# Residue replacements in a minibinder against a DUF5615 domain-containing protein

The target was a DUF5615 domain-containing protein from the Patescibacteria group.

Target sequence: MKRCKLLLDENLPPRTKFTRLNNRFNIKHIVHDYHKSGISDREIFKVAERQERIILTLNERDFIGNSRRKSGLIGLSPNLSTEDIDKKVTSILTKHKKCYLIGKFIHVGKNNL

Starting binder sequence: MTKKELLKFFADFYDGGEPIDGWALLSALEKVEKLVPKSQKPVVRRMRRIIMEGLSAEEAVKLLKKELEKLDKKSIKILGELLEEVKKKEQ

In silico complex, binder last:
């Protein structure tokens, strides 16, 4: 039984900017930790699958079009601050001790409804 | 679900507090499209496309509200039934 692991997409800050997530979960950044800049979304999916990581991205549109992907996907609204992302994603990942997001697509946003 | 409850469902999807599986949501919308009257199918297709566009929560919910207003009573019932199934699944 494993907690969720994350793969942060290129357009997100380094993992150290997400204090709550970095302290509680295994998170890696595609550029800052794996040194893979400018790679395609297909290649990002391959890294995520091999390492059993949920992709965290500001660009969910780029990933939604391929229903064959087996890694989990967390799409972030572009209007979230780093602090909002850290708080909201940490809350979501801690709802269960076992990672429940593999193979799922969820959105994390800020709405006033 | 009523129209008001359906709007809340979509708002909850975009908030992420109680995660709703977006793959299941997109699949349900494909089924709804098949079941609604011919005149209503474009509305459901646009709703599915709104979700696939990856818009901000605020913009996506605003657009989905506009599309919900275009659905007839039969289509609202069909949509509500299929989305209850998505909501009913616990993780």
């Amino acid at each position: 039984m494993k907690r969720c692991k994350l793969l942060l997409d290129e357009n997100l800050p380094p993992r150290t900017k997400f204090t709550r997530l970095n302290n509680r979960f295994n998170i890696k950044h595609i550029v800052h930790d794996y040194h893979k800049s400018g790679i395609s979304d297909r290649e990002i999916f391959k890294v995520a699958e091999r390492q059993e990581r949920i992709i965290l991205t500001l660009n969910e549109r780029d990933f939604i079009g391929n229903s064959r992907r087996k890694s989990g996907l967390i799409g972030l609204s572009p209007n979230l601050s780093t602090e909002d992302i850290d708080k909201k994603v940490t809350s979501i990942l801690t709802k269960h001790k076992k990672c429940y997001l593999i193979g799922k697509f969820i959105h994390v946003g800020k709405n006033n409804l | 679900m009523t129209k008001k409850e359906l709007l809340k469902f979509f708002a909850d999807f975009y908030d992420g507090g109680e995660p709703i599986d977006g793959w299941a949501l997109l699949s349900a919308l494909e089924k709804v499209e098949k079941l609604v009257p011919k005149s209503q199918k474009p509305v459901v297709r646009r709703m599915r496309r709104i979700i696939m566009e990856g818009l901000s929560a605020e913009e996506a919910v605003k657009l989905l509200k506009k599309e919900l207003e275009k659905l007839d009573k039969k289509s609202i019932k069909i949509l509500g039934e299929l989305l209850e199934e998505v909501k009913k699944k616990e993780q």

All structures and outcomes here were predicted computationally, and none was tested by experiment.

## P19G+S56P

The binder's loop residue Pro19 lay against target Ile92, Lys95, Tyr100 and Ile106, while Ser56, in another loop, met target Pro78. Once P19G+S56P was in the sequence, predicted affinity was higher, and this variant became the current lead.

Gly19 only grazed target Ile106, and Pro56 stayed against Pro78. Binder Gly16 gained a backbone hydrogen bond with target His107, and Glu53 a salt bridge with target Arg61. Glycine may have let its loop settle differently, but this variant alone could not separate the replacements.

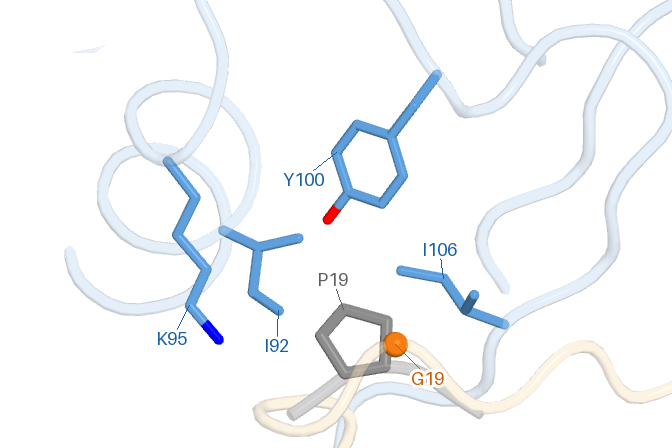
P19G with target Ile92, Lys95, Tyr100 and Ile106, showing the old side chain in gray, the new in orange and target residues in blue. Dashes in these pictures mark polar contacts in a single prediction; the discussion ignores those that don't recur across predictions.

## A57S

In binder helix 4, Ala57 hydrogen-bonded through its backbone to target Ser77. The A57S variant looked like a better binder than the current lead in the prediction, and was carried forward.

Ser57 kept that bond, added one to target His107 and rested against target Gly109. Its hydroxyl probably supplied a polar partner with little extra bulk.

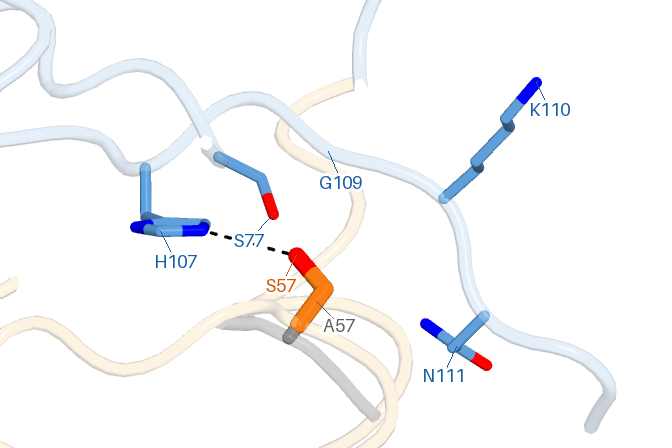
A57S with target Ser77, His107 and Gly109.

## E30K

Glu30, in binder helix 2, had no lasting contact with the target. The E30K variant was predicted to engage the target about as strongly as the current lead did, and was not kept. Lys30 was equally uninvolved, which likely explained why reversing the charge mattered little.

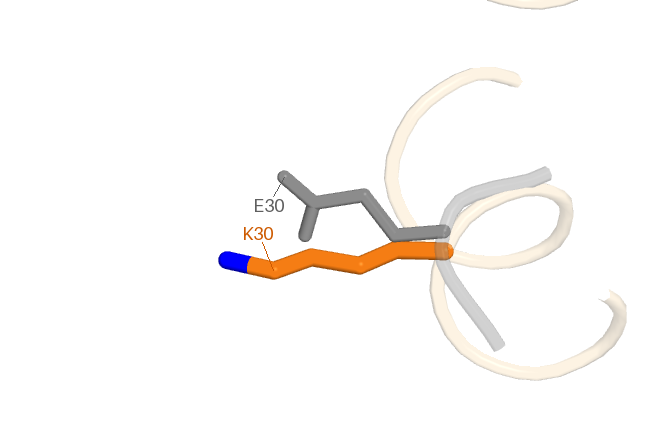
E30K, with no target residue near enough to draw.

## F13H+Y14D

In binder helix 1, Phe13 contacted target Phe105 and His107, while Tyr14 touched His107 and shared a backbone hydrogen bond with target Gly109. F13H+Y14D greatly reduced predicted affinity and was dropped.

No reliable bound arrangement emerged. Trading large aromatic rings for more polar groups may have undone the packing, though neither replacement could be blamed individually.

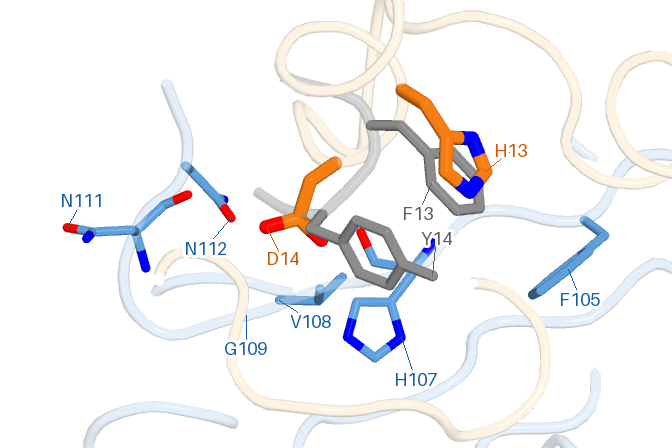
F13H+Y14D with target Phe105, His107 and Gly109.

## S27D

Ser27, in binder helix 2, made no consistent target contact. Relative to the current lead, S27D made the design a better predicted binder, and it was adopted.

Asp27 formed a salt bridge with target Arg69. The gain probably came from placing a negative charge within reach of that arginine.

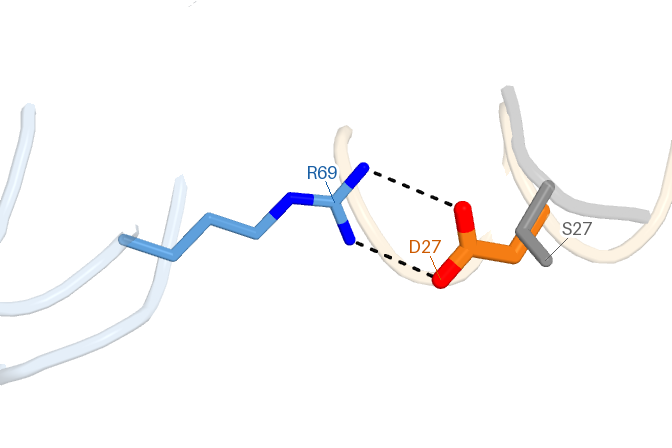
S27D with target Arg69.

## G19L

The binder's loop residue Gly19 only brushed target Ile106. With G19L in the sequence, computed affinity was lower, so glycine stayed.

Leu19 scarcely reached target Ile92 and Ile106. Binder Asp15 lost its salt bridge to target Lys88, while Ser57 and Val61 lost packing with target Gly109 and Asn111, respectively. The bulkier residue seemingly shifted the loop without gaining useful hydrophobic contact.

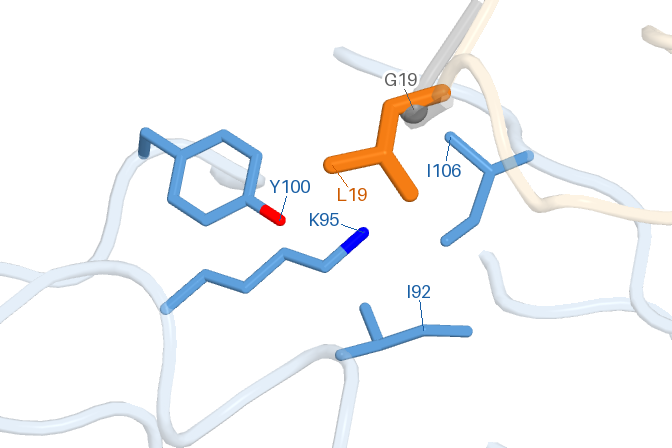
G19L with target Ile92, Lys95, Tyr100 and Ile106.

## E53D+E58Y

Glu53 in binder helix 3 formed a salt bridge with target Arg61, and Glu58 in helix 4 hydrogen-bonded to target Asn112. The modelled E53D+E58Y variant looked like neither a better nor a worse binder than the current lead, which was retained.

The shorter Asp53 hardly reached Arg61, Tyr58 leaned on Asn112, and binder Ser57 gained a hydrogen bond to the backbone of target Lys110. Losses and gains may have cancelled.

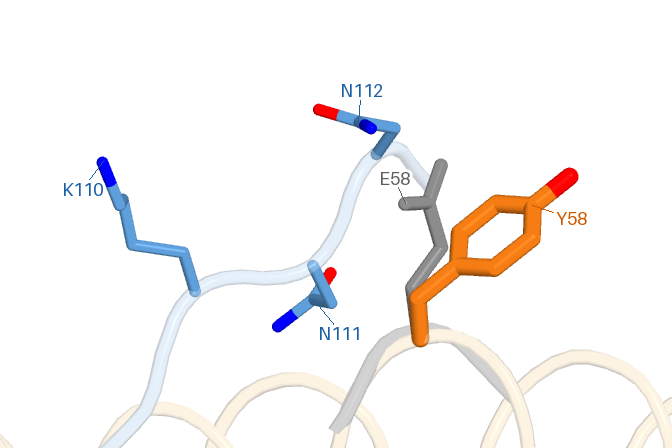
E58Y with target Lys110, Asn111 and Asn112.

## F13L+E58Y

Binder Phe13 sat against target Phe105 and His107, and Glu58 bonded to target Asn112. The F13L+E58Y variant was predicted to engage the target far less strongly than the current lead did, and was discarded.

Leu13 only skimmed His107, and Tyr58 held no stable contact. Binder Asp15 lost its backbone bond with target Gly109, and Val61 left target Asn111. Lost aromatic packing was a plausible cause, but F13L was never tested alone.

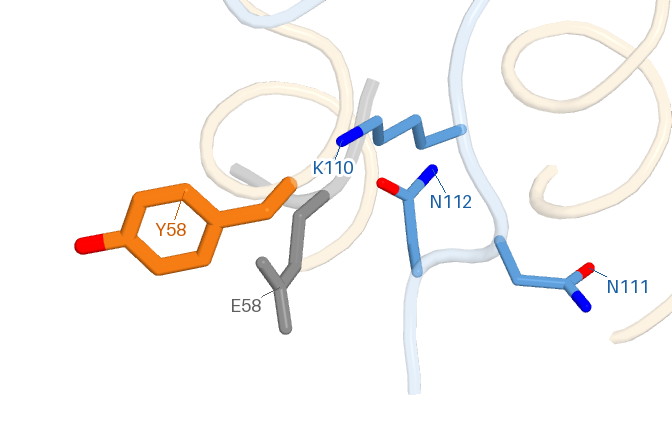
E58Y beside target Lys110, Asn111 and Asn112.

## Y14T

Binder Tyr14 lay against target His107 and bonded backbone to backbone with target Gly109. The Y14T replacement reduced predicted affinity and was not kept.

Thr14 preserved the backbone bond and added a hydrogen bond to target Asn111, but no longer covered His107. The new bond apparently could not make up for the ring.

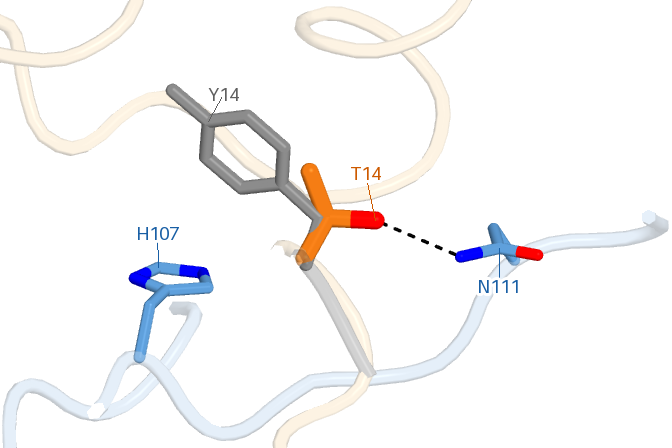
Y14T with target His107 and Asn111.

## D21K

Asp21, in the loop before binder helix 2, rested against target Lys104 and hydrogen-bonded to the backbone of target Phe105. Relative to the current lead, D21K made the design a far poorer predicted binder and was rejected.

The variant could not be placed on the target with confidence. Lysine's side chain cannot accept a hydrogen bond, and its charge may also have repelled Lys104.

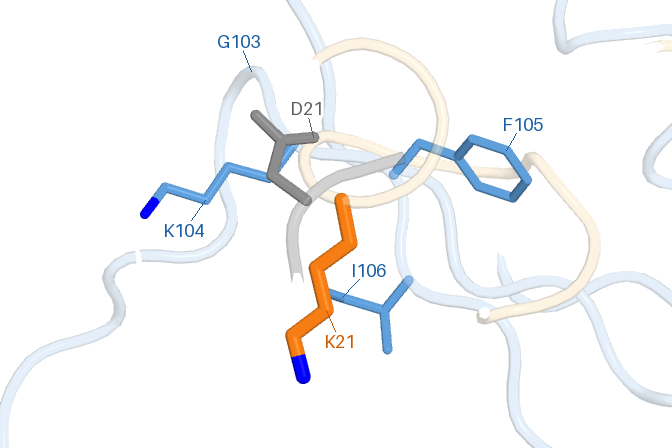
D21K laid onto the earlier design's pose, with target Lys104 and Phe105.

## G16A+L26Q

The binder's loop residue Gly16 shared a backbone hydrogen bond with target His107, and Leu26 in helix 2 grazed target Ile64. Once G16A+L26Q was in the sequence, expected affinity was much lower, so the current lead stood.

Ala16 lost that bond, and Gln26 made only glancing contacts. Binder Asp15 now met target Asn111 in place of binder Val61, and Gly17 lost its bond to target Lys95. A methyl group may have strained the loop, or glutamine may have unsettled helix packing.

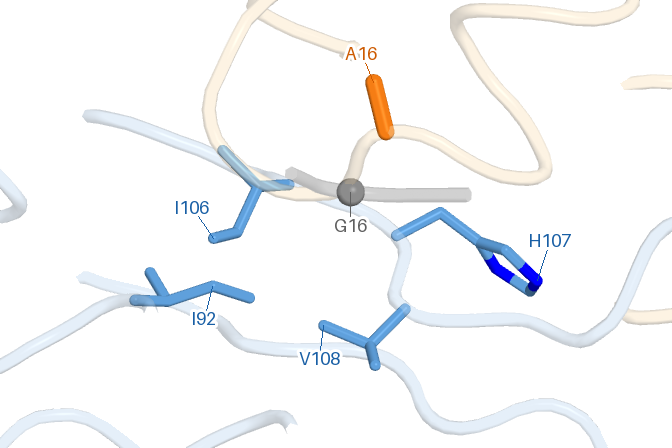
G16A with target Ile92, Ile106, His107 and Val108.

## D15S

Asp15, ending binder helix 1, formed a salt bridge with target Lys88 and a backbone bond with target Gly109. In the prediction, the D15S variant looked like a worse binder than the current lead and was set aside.

Ser15 kept neither interaction, and binder Ala11, Ser57 and Glu58 lost contacts with target Asn111, Gly109 and Asn112, respectively. The charge pair probably helped hold this region in position.

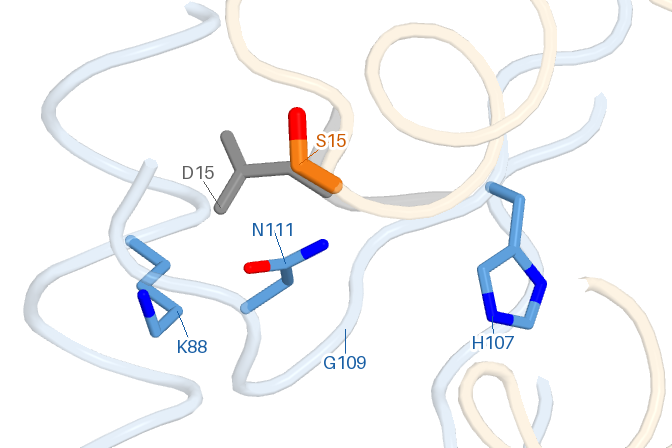
D15S with target Lys88, His107, Gly109 and Asn111.

## E18Y+D21V

In the binder's loop, Glu18 lightly touched target Lys95, while Asp21 engaged target Lys104 and the Phe105 backbone. The E18Y+D21V variant was computed to bind far less strongly than the current lead did, and was dropped.

Its position on the target was uncertain. Valine lacks aspartate's charge and hydrogen-bonding side chain, which may have mattered, although Tyr18 could also have contributed.

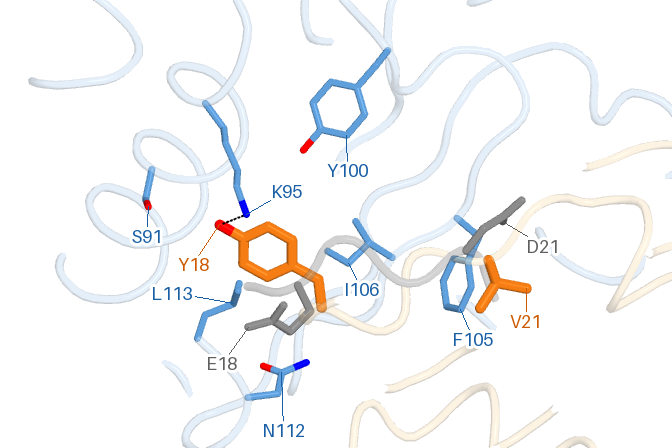
E18Y+D21V with target Lys95, Tyr100, Phe105 and Ile106.

## Y14S+I51W

Binder Tyr14 contacted target His107 and Gly109, and Ile51 in helix 3 just reached target Ile64. Y14S+I51W sharply reduced predicted affinity and was not carried forward.

No dependable complex was obtained, so contacts could not explain the result. Losing one ring, crowding in another, or both might have been responsible.

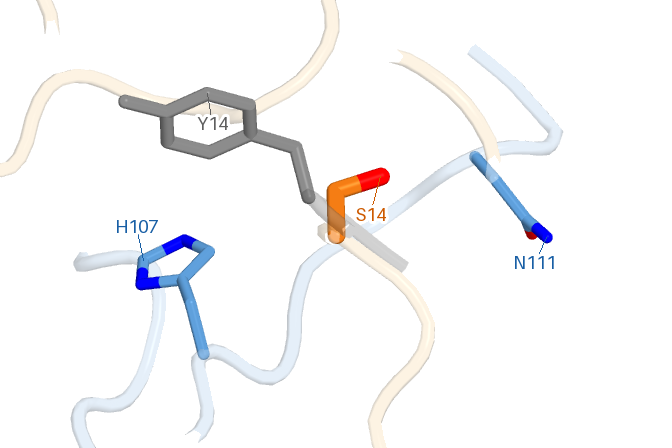
Y14S with target His107 and Asn111.

## P56S

The binder's loop residue Pro56 lay against target Pro78, and P56S restored the starting serine. Relative to the current lead, this made a roughly equivalent predicted binder, so proline remained.

Ser56 met Pro78 too. This suggested that the earlier gain from P19G+S56P had come mainly from Gly19.

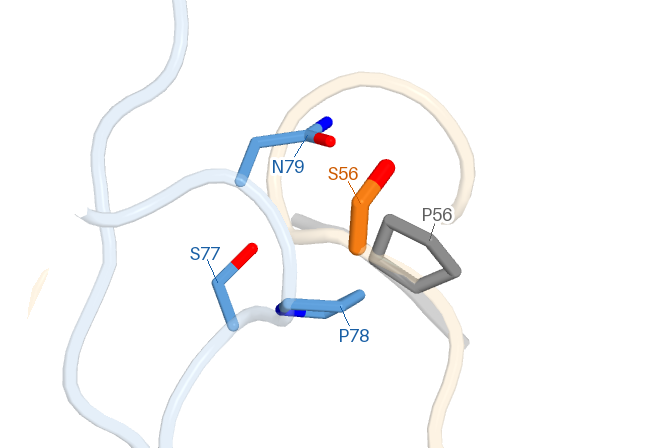
P56S with target Ser77, Pro78 and Asn79.

## W23L

Trp23, in binder helix 2, hydrogen-bonded to the backbone of target Ile64 and nestled among target Arg69, Leu73, Gly103, Lys104 and Phe105. With W23L in the sequence, predicted affinity was lower, and tryptophan was kept.

Leu23 contacted target Ser67, Lys104 and Phe105 without the hydrogen bond. Binder Asp27 lost its salt bridge to Arg69, and Val61 left target Asn111. Leucine was probably too small for this site, and lacked the indole NH.

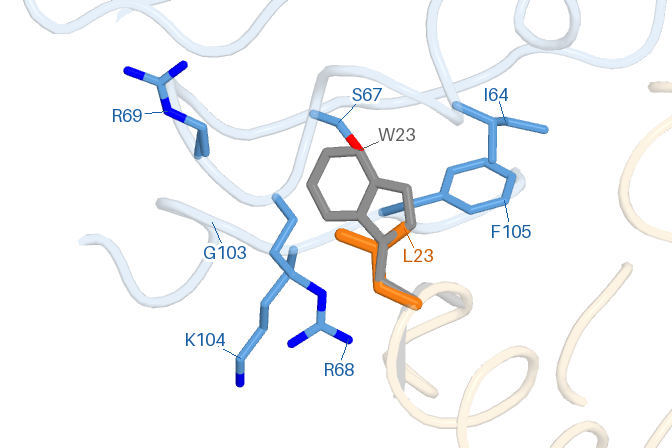
W23L with target Ile64, Ser67, Arg69, Lys104 and Phe105.

## D21G

Binder Asp21 lay beside target Lys104 and bonded to the backbone of target Phe105. The modelled D21G variant looked like a much worse binder than the current lead and was rejected.

Gly21 merely brushed Phe105. Binder Glu18 gained a hydrogen bond to target His96, but binder Asp15 and Gly17 lost their backbone bonds to target Gly109 and Lys95. Together with D21K, this suggested that aspartate anchored the whole loop.

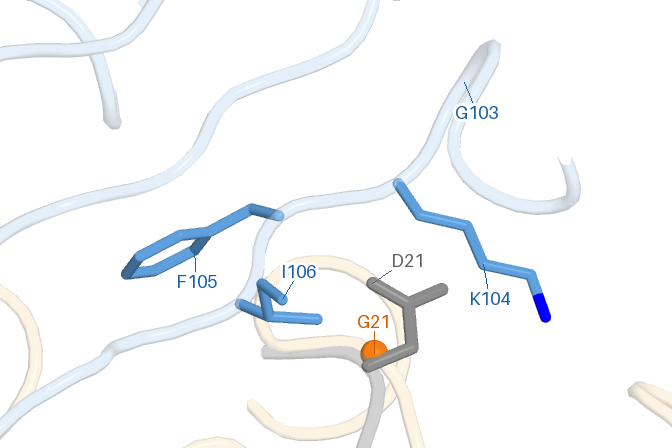
D21G with target Gly103, Lys104, Phe105 and Ile106.

## G19S

Gly19 in the binder's loop made only faint contact with target Ile106. The G19S variant was predicted to engage the target less strongly than the current lead did, and was not adopted.

Ser19 touched and hydrogen-bonded to target Tyr100, but binder Ser57 lost its packing against target Gly109. As with leucine and probably proline, side-chain contacts here seemed worth less than glycine's backbone freedom.

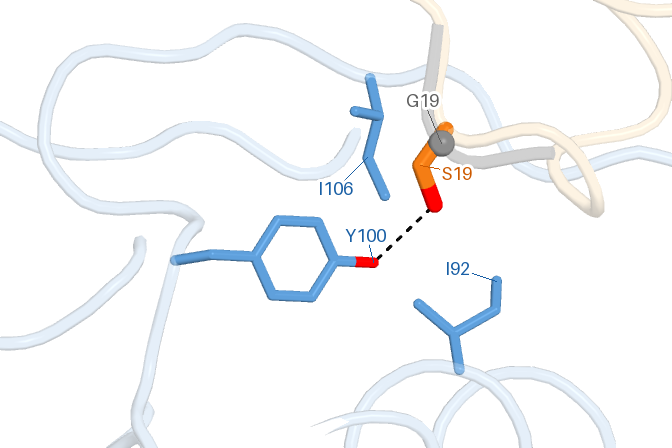
G19S with target Ile92, Tyr100 and Ile106.

## The final design and what the target favored

The best design carried P19G+S27D+S56P+A57S. It was predicted to bind far better than the starting binder, with a confidently modelled interface.

Final sequence: MTKKELLKFFADFYDGGEGIDGWALLDALEKVEKLVPKSQKPVVRRMRRIIMEGLPSEEAVKLLKKELEKLDKKSIKILGELLEEVKKKEQ

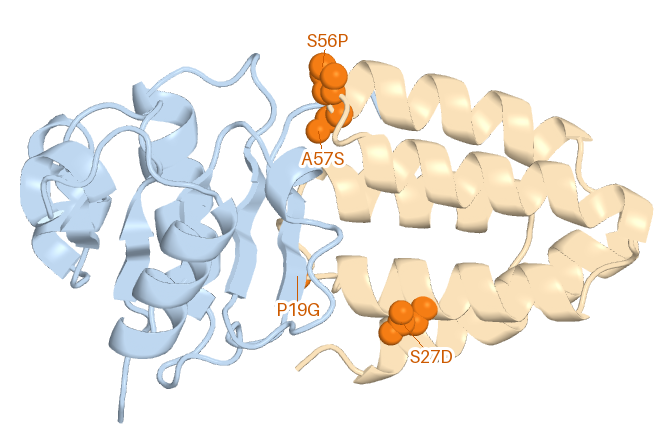
The final complex, with the target in pale blue, the binder in pale orange and side chains that differ from the start as orange spheres.

The predictions favored a binder whose residues 13 to 23 followed the target strand around Phe105 and His107 and continued to Gly109, secured by backbone hydrogen bonds. On the binder, this stretch did best with aromatic Tyr14, large Trp23, flexible Gly19, and acidic Asp15 and Asp21 facing target Lys88 and Lys104. Binder Phe13 and Gly16 also seemed worth keeping, though they were changed only in paired replacements.

Around that core, the predictions favored an acid at binder position 27 for target Arg69 and a small hydroxyl side chain at 57 for target His107. The binder tolerated E30K, P56S and E53D+E58Y without benefit. The changes to avoid were replacing its Asp21 above all, neutralizing Asp15, shrinking Tyr14 or Trp23, and adding a side chain at position 19.